Redesigning a minibinder against 30S ribosomal protein S3

The surface this binder covered was one long helix in a sequence from 30S ribosomal protein S3. It began with mostly greasy side chains, ran through an aromatic middle and ended among charged residues. The binder, 74 residues long, laid two helices against it.

The target sequence: MDYFIIVAVTVAGLYFHWWLYVRIKRWMDRDLALSLAGQDEQKKTYMLQQLARAQEQGVKRRDLPQWLKTAAAGYPDTKAPDARASSSPLAGGS

The starting binder: PSEEEKKKLIKLTKLGFLINPKAHFFISKLLIDYIKNAPSEAKEEAKKALKLDKDFSELNKKIFLLIIKIIKNN

Here is the predicted structure of the unmutated complex.
């Protein structure tokens, strides 16, 4: 009996659980970003884009909550104009 | 296959079997806690992952028992 089979099963199990752990963490990060957007669907899209930027920039997971909070505070005022329900291309409405 | 070799393989198999249940316990707890607190859209994906983790744990146990049986029969 080769040791290879035993090692292969163990490594596959560790990889599977590591993959699940990564998925859970991605769900938590996504929920955090969306919670900062509240009910604003445009801000939800903005926050998901900011999460993607943080991941591409290699923002550490421990720094991610503050990074997203800063991004949420910097949400462009053009995305939250007084005429949000009638967002037209008219420049006077921004 | 010698009796000494069989005994070593059984010990190694038990060690590998113990590692995966520890990972399963950790992951299942994270999933359960997440499901309790998650927004409704994320809960279904997390429930599917919990089921997948349970299915994997059952499969791992079956593989462990099969490997032990093969070692003892060789």
């Amino acid at each position: 009996m080769d040791y290879f089979i035993i090692v292969a099963v163990t490594v596959a199990g560790l990889y599977f659980h590591w993959w699940l752990y990564v998925r859970i963490k991605r769900w938590m990060d996504r929920d955090l970003a969306l919670s900062l957007a509240g009910q604003d669907e445009q801000k939800k899209t903005y926050m998901l884009q900011q999460l993607a930027r943080a991941q591409e920039q290699g923002v550490k997971r421990r720094d991610l909550p503050q990074w997203l909070k800063t991004a949420a505070a910097g949400y462009p005022d053009t995305k939250a104009p007084d005429a949000r329900a009638s967002s037209s291309p008219l420049a006077g409405g921004s | 296959p010698s009796e000494e070799e069989k005994k070593k393989l059984i010990k190694l198999t038990k060690l590998g079997f113990l590692i995966n249940p520890k990972a399963h316990f950790f992951i299942s707890k994270l999933l359960i806690d997440y499901i309790k607190n998650a927004p409704s859209e994320a809960k279904e994906e997390a429930k599917k992952a919990l089921k997948l983790d349970k299915d994997f744990s059952e499969l791992n146990k079956k593989i462990f028992l099969l490997i032990i049986k093969i070692i003892k029969n060789n």

Every structure and outcome here was computed, and none was checked by experiment.

At the start, the binder's first helix followed the target from Y3 to D31, while its second covered target residues from V9 to W27. Each candidate was made by mutating the current lead, the best binder so far, and was compared with it.

F17M seemed to leave predicted affinity for the target higher. Neither side chain at this first-helix position made steady contact, but binder H24 now met target H17, and binder F64 met target V9 and T10. The flexible methionine may have let the helices settle differently. This candidate became the current lead.

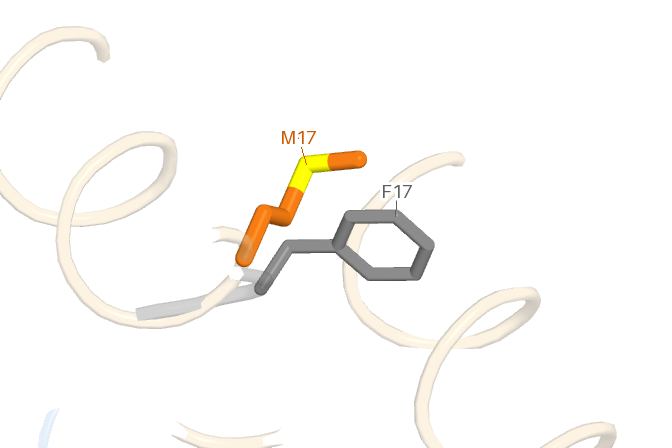
F17M, with the old side chain gray and the new one orange; target residues, blue in close-ups, were too distant to draw. In every panel, a dashed line is a polar contact in that particular model; some don't hold up in repeat predictions, and the text doesn't count them.

What F26K did to modelled binding was essentially nothing. The first-helix phenylalanine had rested against target Y21, and lysine found no lasting partner. That contact looked dispensable, perhaps because binder I27 and L30 also covered the ring. The lead was unchanged.

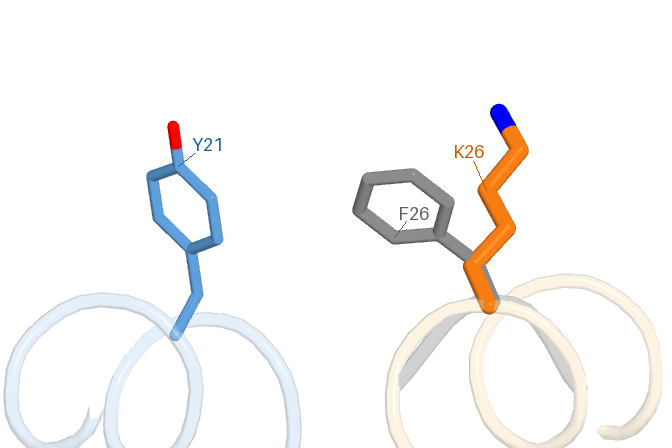
F26K beside target Y21.

Y34N was evaluated next, and the prediction was strongly unfavorable. Late in the first helix, the tyrosine had lain against target W27, M28 and D31 and hydrogen-bonded to D31. With asparagine, the binder could not be placed reliably. A short amide probably could not replace the ring's reach and surface.

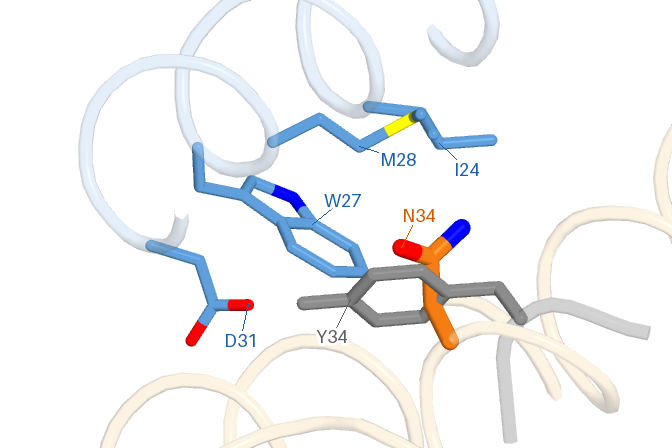
Y34N with target I24, W27, M28 and D31.

L12M+A46M appeared to leave predicted affinity far lower. Binder L12 had touched target Y3 and I6, and binder A46, in the second helix, had sat against target W27. No dependable arrangement emerged. Methionine may have crowded the tryptophan, but either mutation could have been responsible.

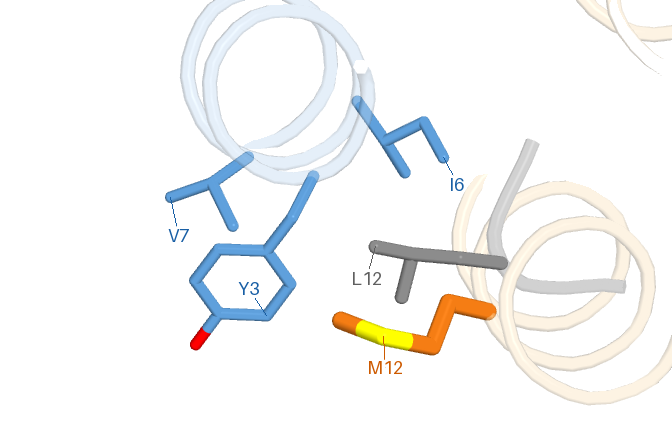
L12M near target Y3, I6 and V7.

N60Q made essentially no difference to computed binding and was not kept. From the second helix, both amides hydrogen-bonded to the backbone of target V9, so the longer side chain apparently did the same job. Binder N20 lost its contact with target G13 at no evident cost.

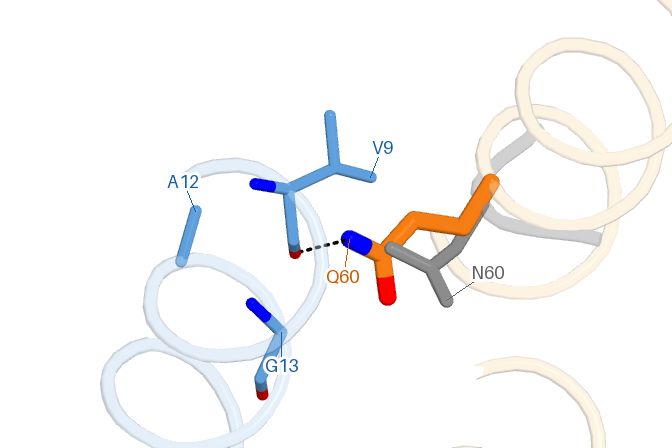
N60Q with target V9, A12 and G13.

For I27Y+F56T, the predicted effect on binding was strongly unfavorable. Binder I27 had nestled among target H17, L20 and Y21, while F56 covered target G13, F16 and H17 from the second helix. Enlarging one and shrinking the other left the binding geometry uncertain, and their effects could not be separated.

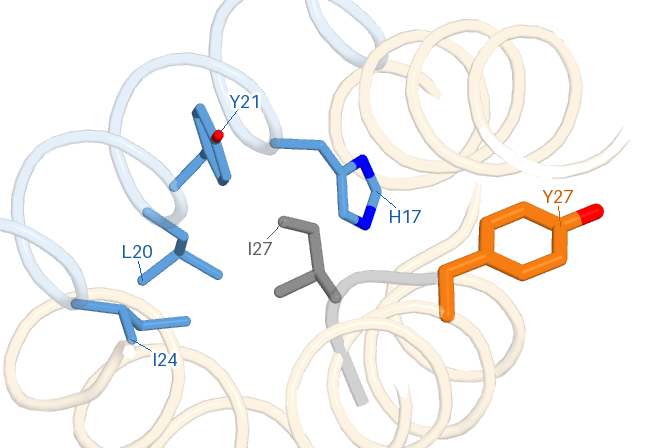
I27Y, laid onto the earlier design's pose, with target H17, L20, Y21 and I24.

L30I+N60T seemed to leave expected affinity much lower, with no trustworthy placement. Binder L30 had leaned on target Y21 and I24, and N60 had bonded to the backbone of target V9. Both replacements branch close to the backbone, which tends to suit helices poorly and may have spoiled either fit.

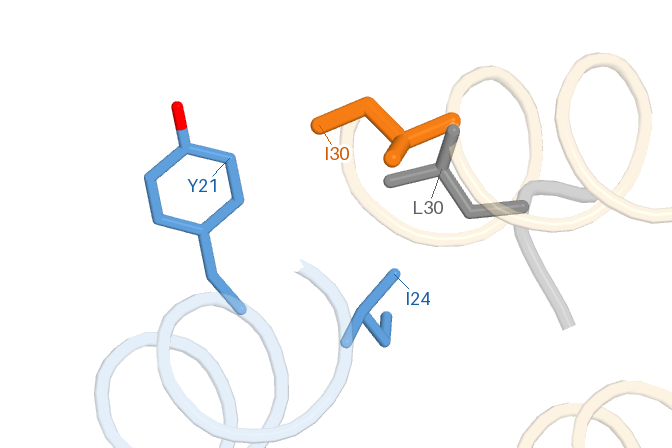
L30I beside target Y21 and I24.

What H24L did to predicted binding was reduce it sharply. This first-helix histidine had touched target H17, and with leucine the complex was no longer well defined. A flat, polar ring may have suited that spot better, although the contact alone hardly explained so large a loss.

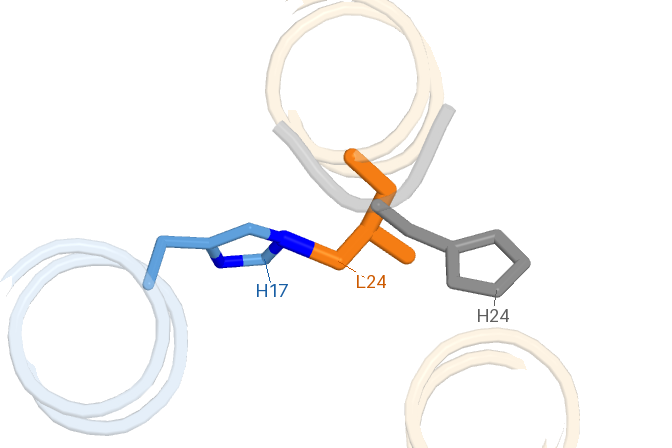
H24L next to target H17.

The computed verdict on K7E+L59F was unfavorable. Neither position, one in each helix, steadily touched the target before or after, yet binder L31 lost contact with target W27. The charge reversal or the added bulk presumably acted indirectly.

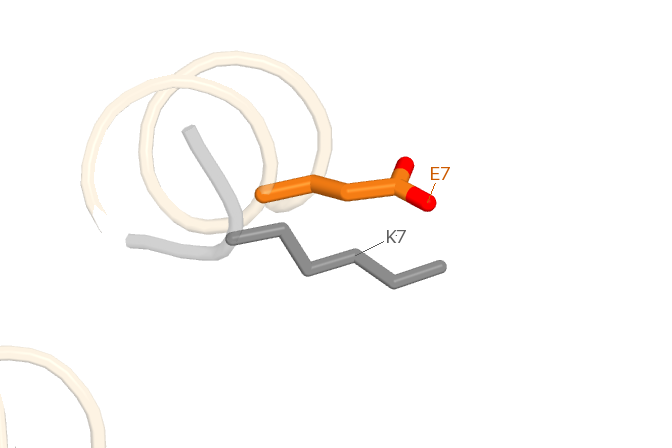
K7E, with no target residue near enough to draw.

A23L+E45Y appeared to leave modelled affinity far lower. Binder A23 had sat close against target H17, and E45 had lain along target W27. The candidate had no convincing bound position. Leucine may have been too large for the alanine's space, though the tyrosine could equally have been at fault.

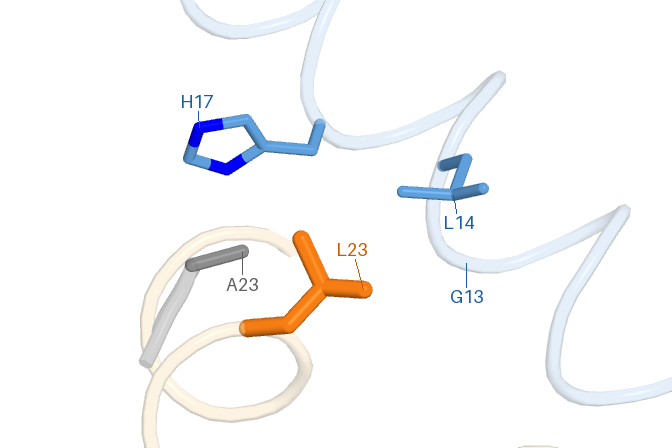
A23L among target G13, L14 and H17.

What L9M+F64Y did to predicted binding was improve it. In the first helix, M9 kept the leucine's contact with target Y3 and traded target I6 for D2, while binder K8 also reached Y3. In the second, Y64 stayed on target V9 and formed hydrogen bonds to the backbone and side chain of target T10. A hydroxyl plausibly suited this polar spot in a greasy stretch, but neither mutation was tested alone. Both entered the current lead.

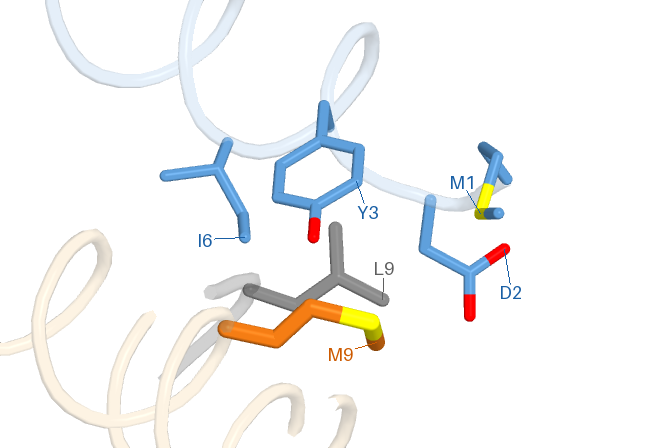
L9M with target M1, D2, Y3 and I6.

A42M was assessed, and the prediction was favorable. Near the start of the second helix, alanine had only grazed target D31, whereas methionine reached target W27. Its long, pliable side chain likely suited the broad indole ring. Elsewhere, binder I70 picked up target M1 and binder M9 let go of target D2. The mutation was carried forward.

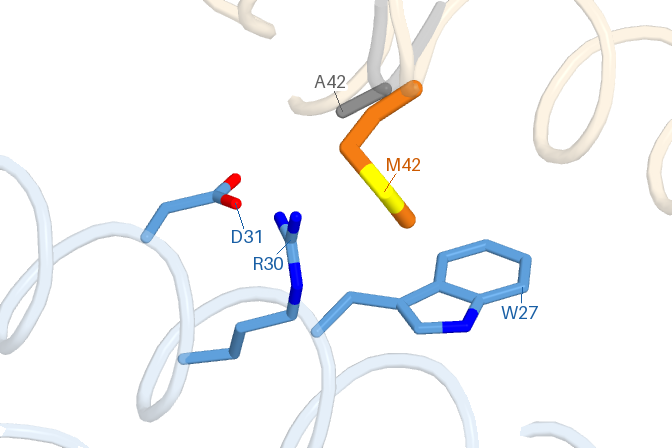
A42M with target W27, R30 and D31.

T13I seemed to leave predicted affinity where it was. Isoleucine turned a glancing touch between this first-helix position and target I6 into real packing, but binder I70 lost target M1. The changes may have cancelled, and the lead kept its threonine.

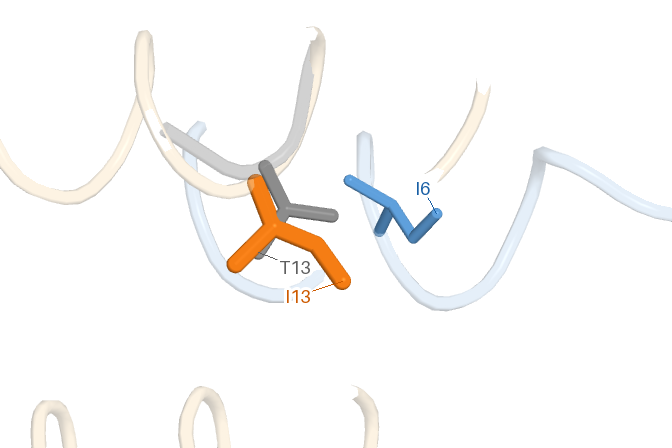
T13I beside target I6.

Relative to the current lead, I19L+P21I improved computed binding. L19 only brushed target L14, where isoleucine had packed, and position 21 had no steady contact either way. Between them, however, binder N20 gained hydrogen bonds to the backbone of target T10 and L14. Binder M9 regained target D2, and binder H24 left target H17. Removing a proline may have relaxed the first helix and repositioned N20, though the leucine could have contributed. Both mutations were kept.

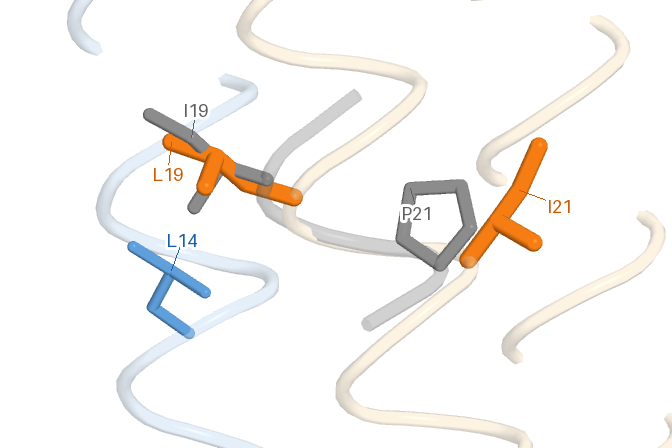
I19L+P21I near target L14.

For I27Q, the call on predicted binding was unfavorable. Glutamine still touched target H17, L20 and Y21, but binder L31 slipped off target W27. A polar amide was probably a poorer match than isoleucine for this largely hydrophobic patch, even with the same neighbors.

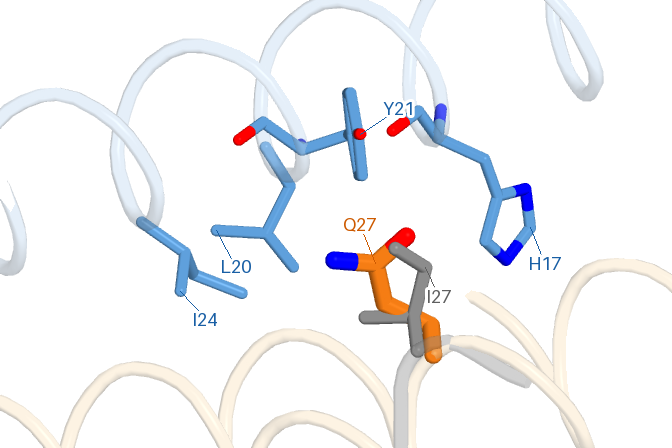
I27Q among target H17, L20, Y21 and I24.

D53Y+Y64W appeared to leave expected affinity far lower, with no reliable docking. In the second helix, D53 had hydrogen-bonded to target H17 and touched target L20, while Y64 had bonded to target T10. Each mutation put a bulkier group in place of a hydrogen-bonding partner, and either might have disrupted the fit.

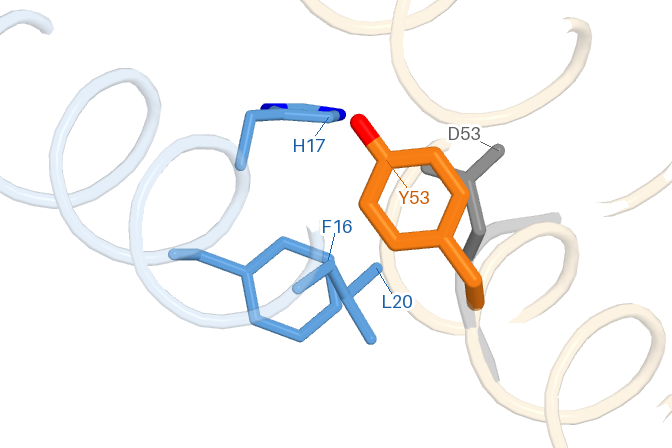
D53Y, laid onto the earlier design's pose, with target F16, H17 and L20.

What A46Y+F56R did to modelled binding was weaken it greatly. Y46 still met target W27, but R56 held only target F16, giving up G13 and H17. Binder L30 gained target M28, while N20 lost its backbone hydrogen bonds and L31 lost target W27. Bulk at 46 or charge at 56 may have shifted the binder.

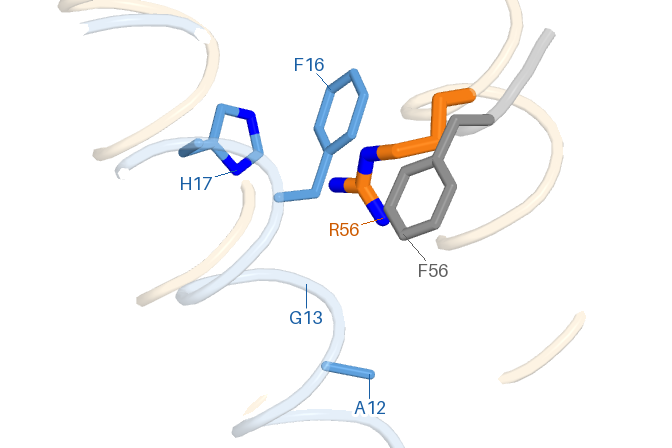
F56R with target A12, G13, F16 and H17.

K8L+F56Q was evaluated, and the prediction was neutral, so the lead stood. Q56 likewise kept only target F16. L8 settled onto target Y3, which lysine had just skimmed, and binder I67 reached target I5. Binder L12 lost target I6, and N20 lost its bond to target L14. Either the ring at 56 was not essential, or the new packing made up for it.

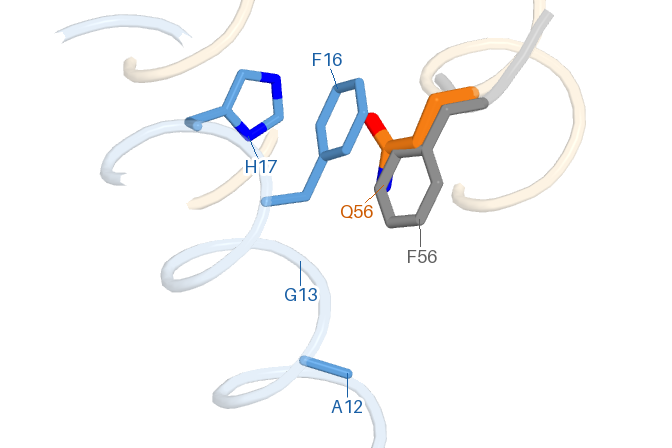
F56Q with target A12, G13, F16 and H17.

The best design overall was the lead carrying L9M+F17M+I19L+P21I+A42M+F64Y. It was predicted to bind far better than the starting binder, with a confidently modelled interface.

Its sequence: PSEEEKKKMIKLTKLGMLLNIKAHFFISKLLIDYIKNAPSEMKEEAKKALKLDKDFSELNKKIYLLIIKIIKNN

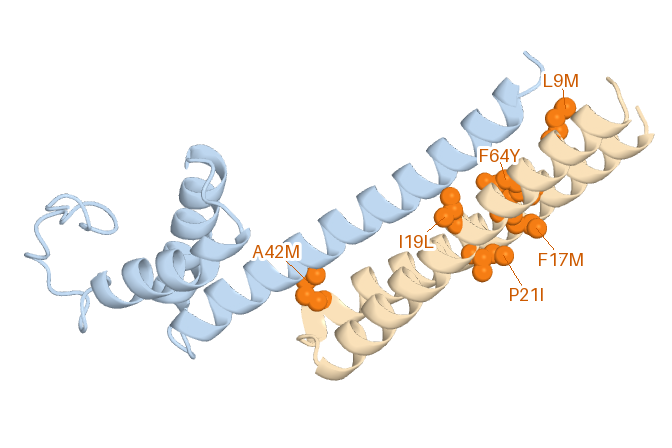
The whole final complex, with the target pale blue, the binder pale orange and side chains that differ from the start as orange spheres.

Taken together, the predictions favored hydrophobic cover along the target helix, punctuated by hydrogen bonds. Around target W27, that meant tyrosine at binder position 34, also bonding to target D31, and methionine at 42. Nearby, binder E41 and E45 formed salt bridges with target R30 and R23 in the final model. In the middle, the predictions preferred nonpolar isoleucine at binder position 27 and histidine at 24, although the latter's contact did not persist. Paired mutations gave more tentative support to small residues at 23 and 46, leucine at 12 and 30, aspartate at 53 facing target H17, and methionine at 9. They also pointed to hydrogen bonds from binder Y64 and N20 around target T10.

Binder positions 13, 26 and 60 each tolerated a substitution, as did 56 alongside K8L. The predictions argued against trading Y34 for a short amide, making position 27 polar or putting leucine at 24, and, less certainly, against adding bulk where the binder's A23 and A46 already sat against the target's rings.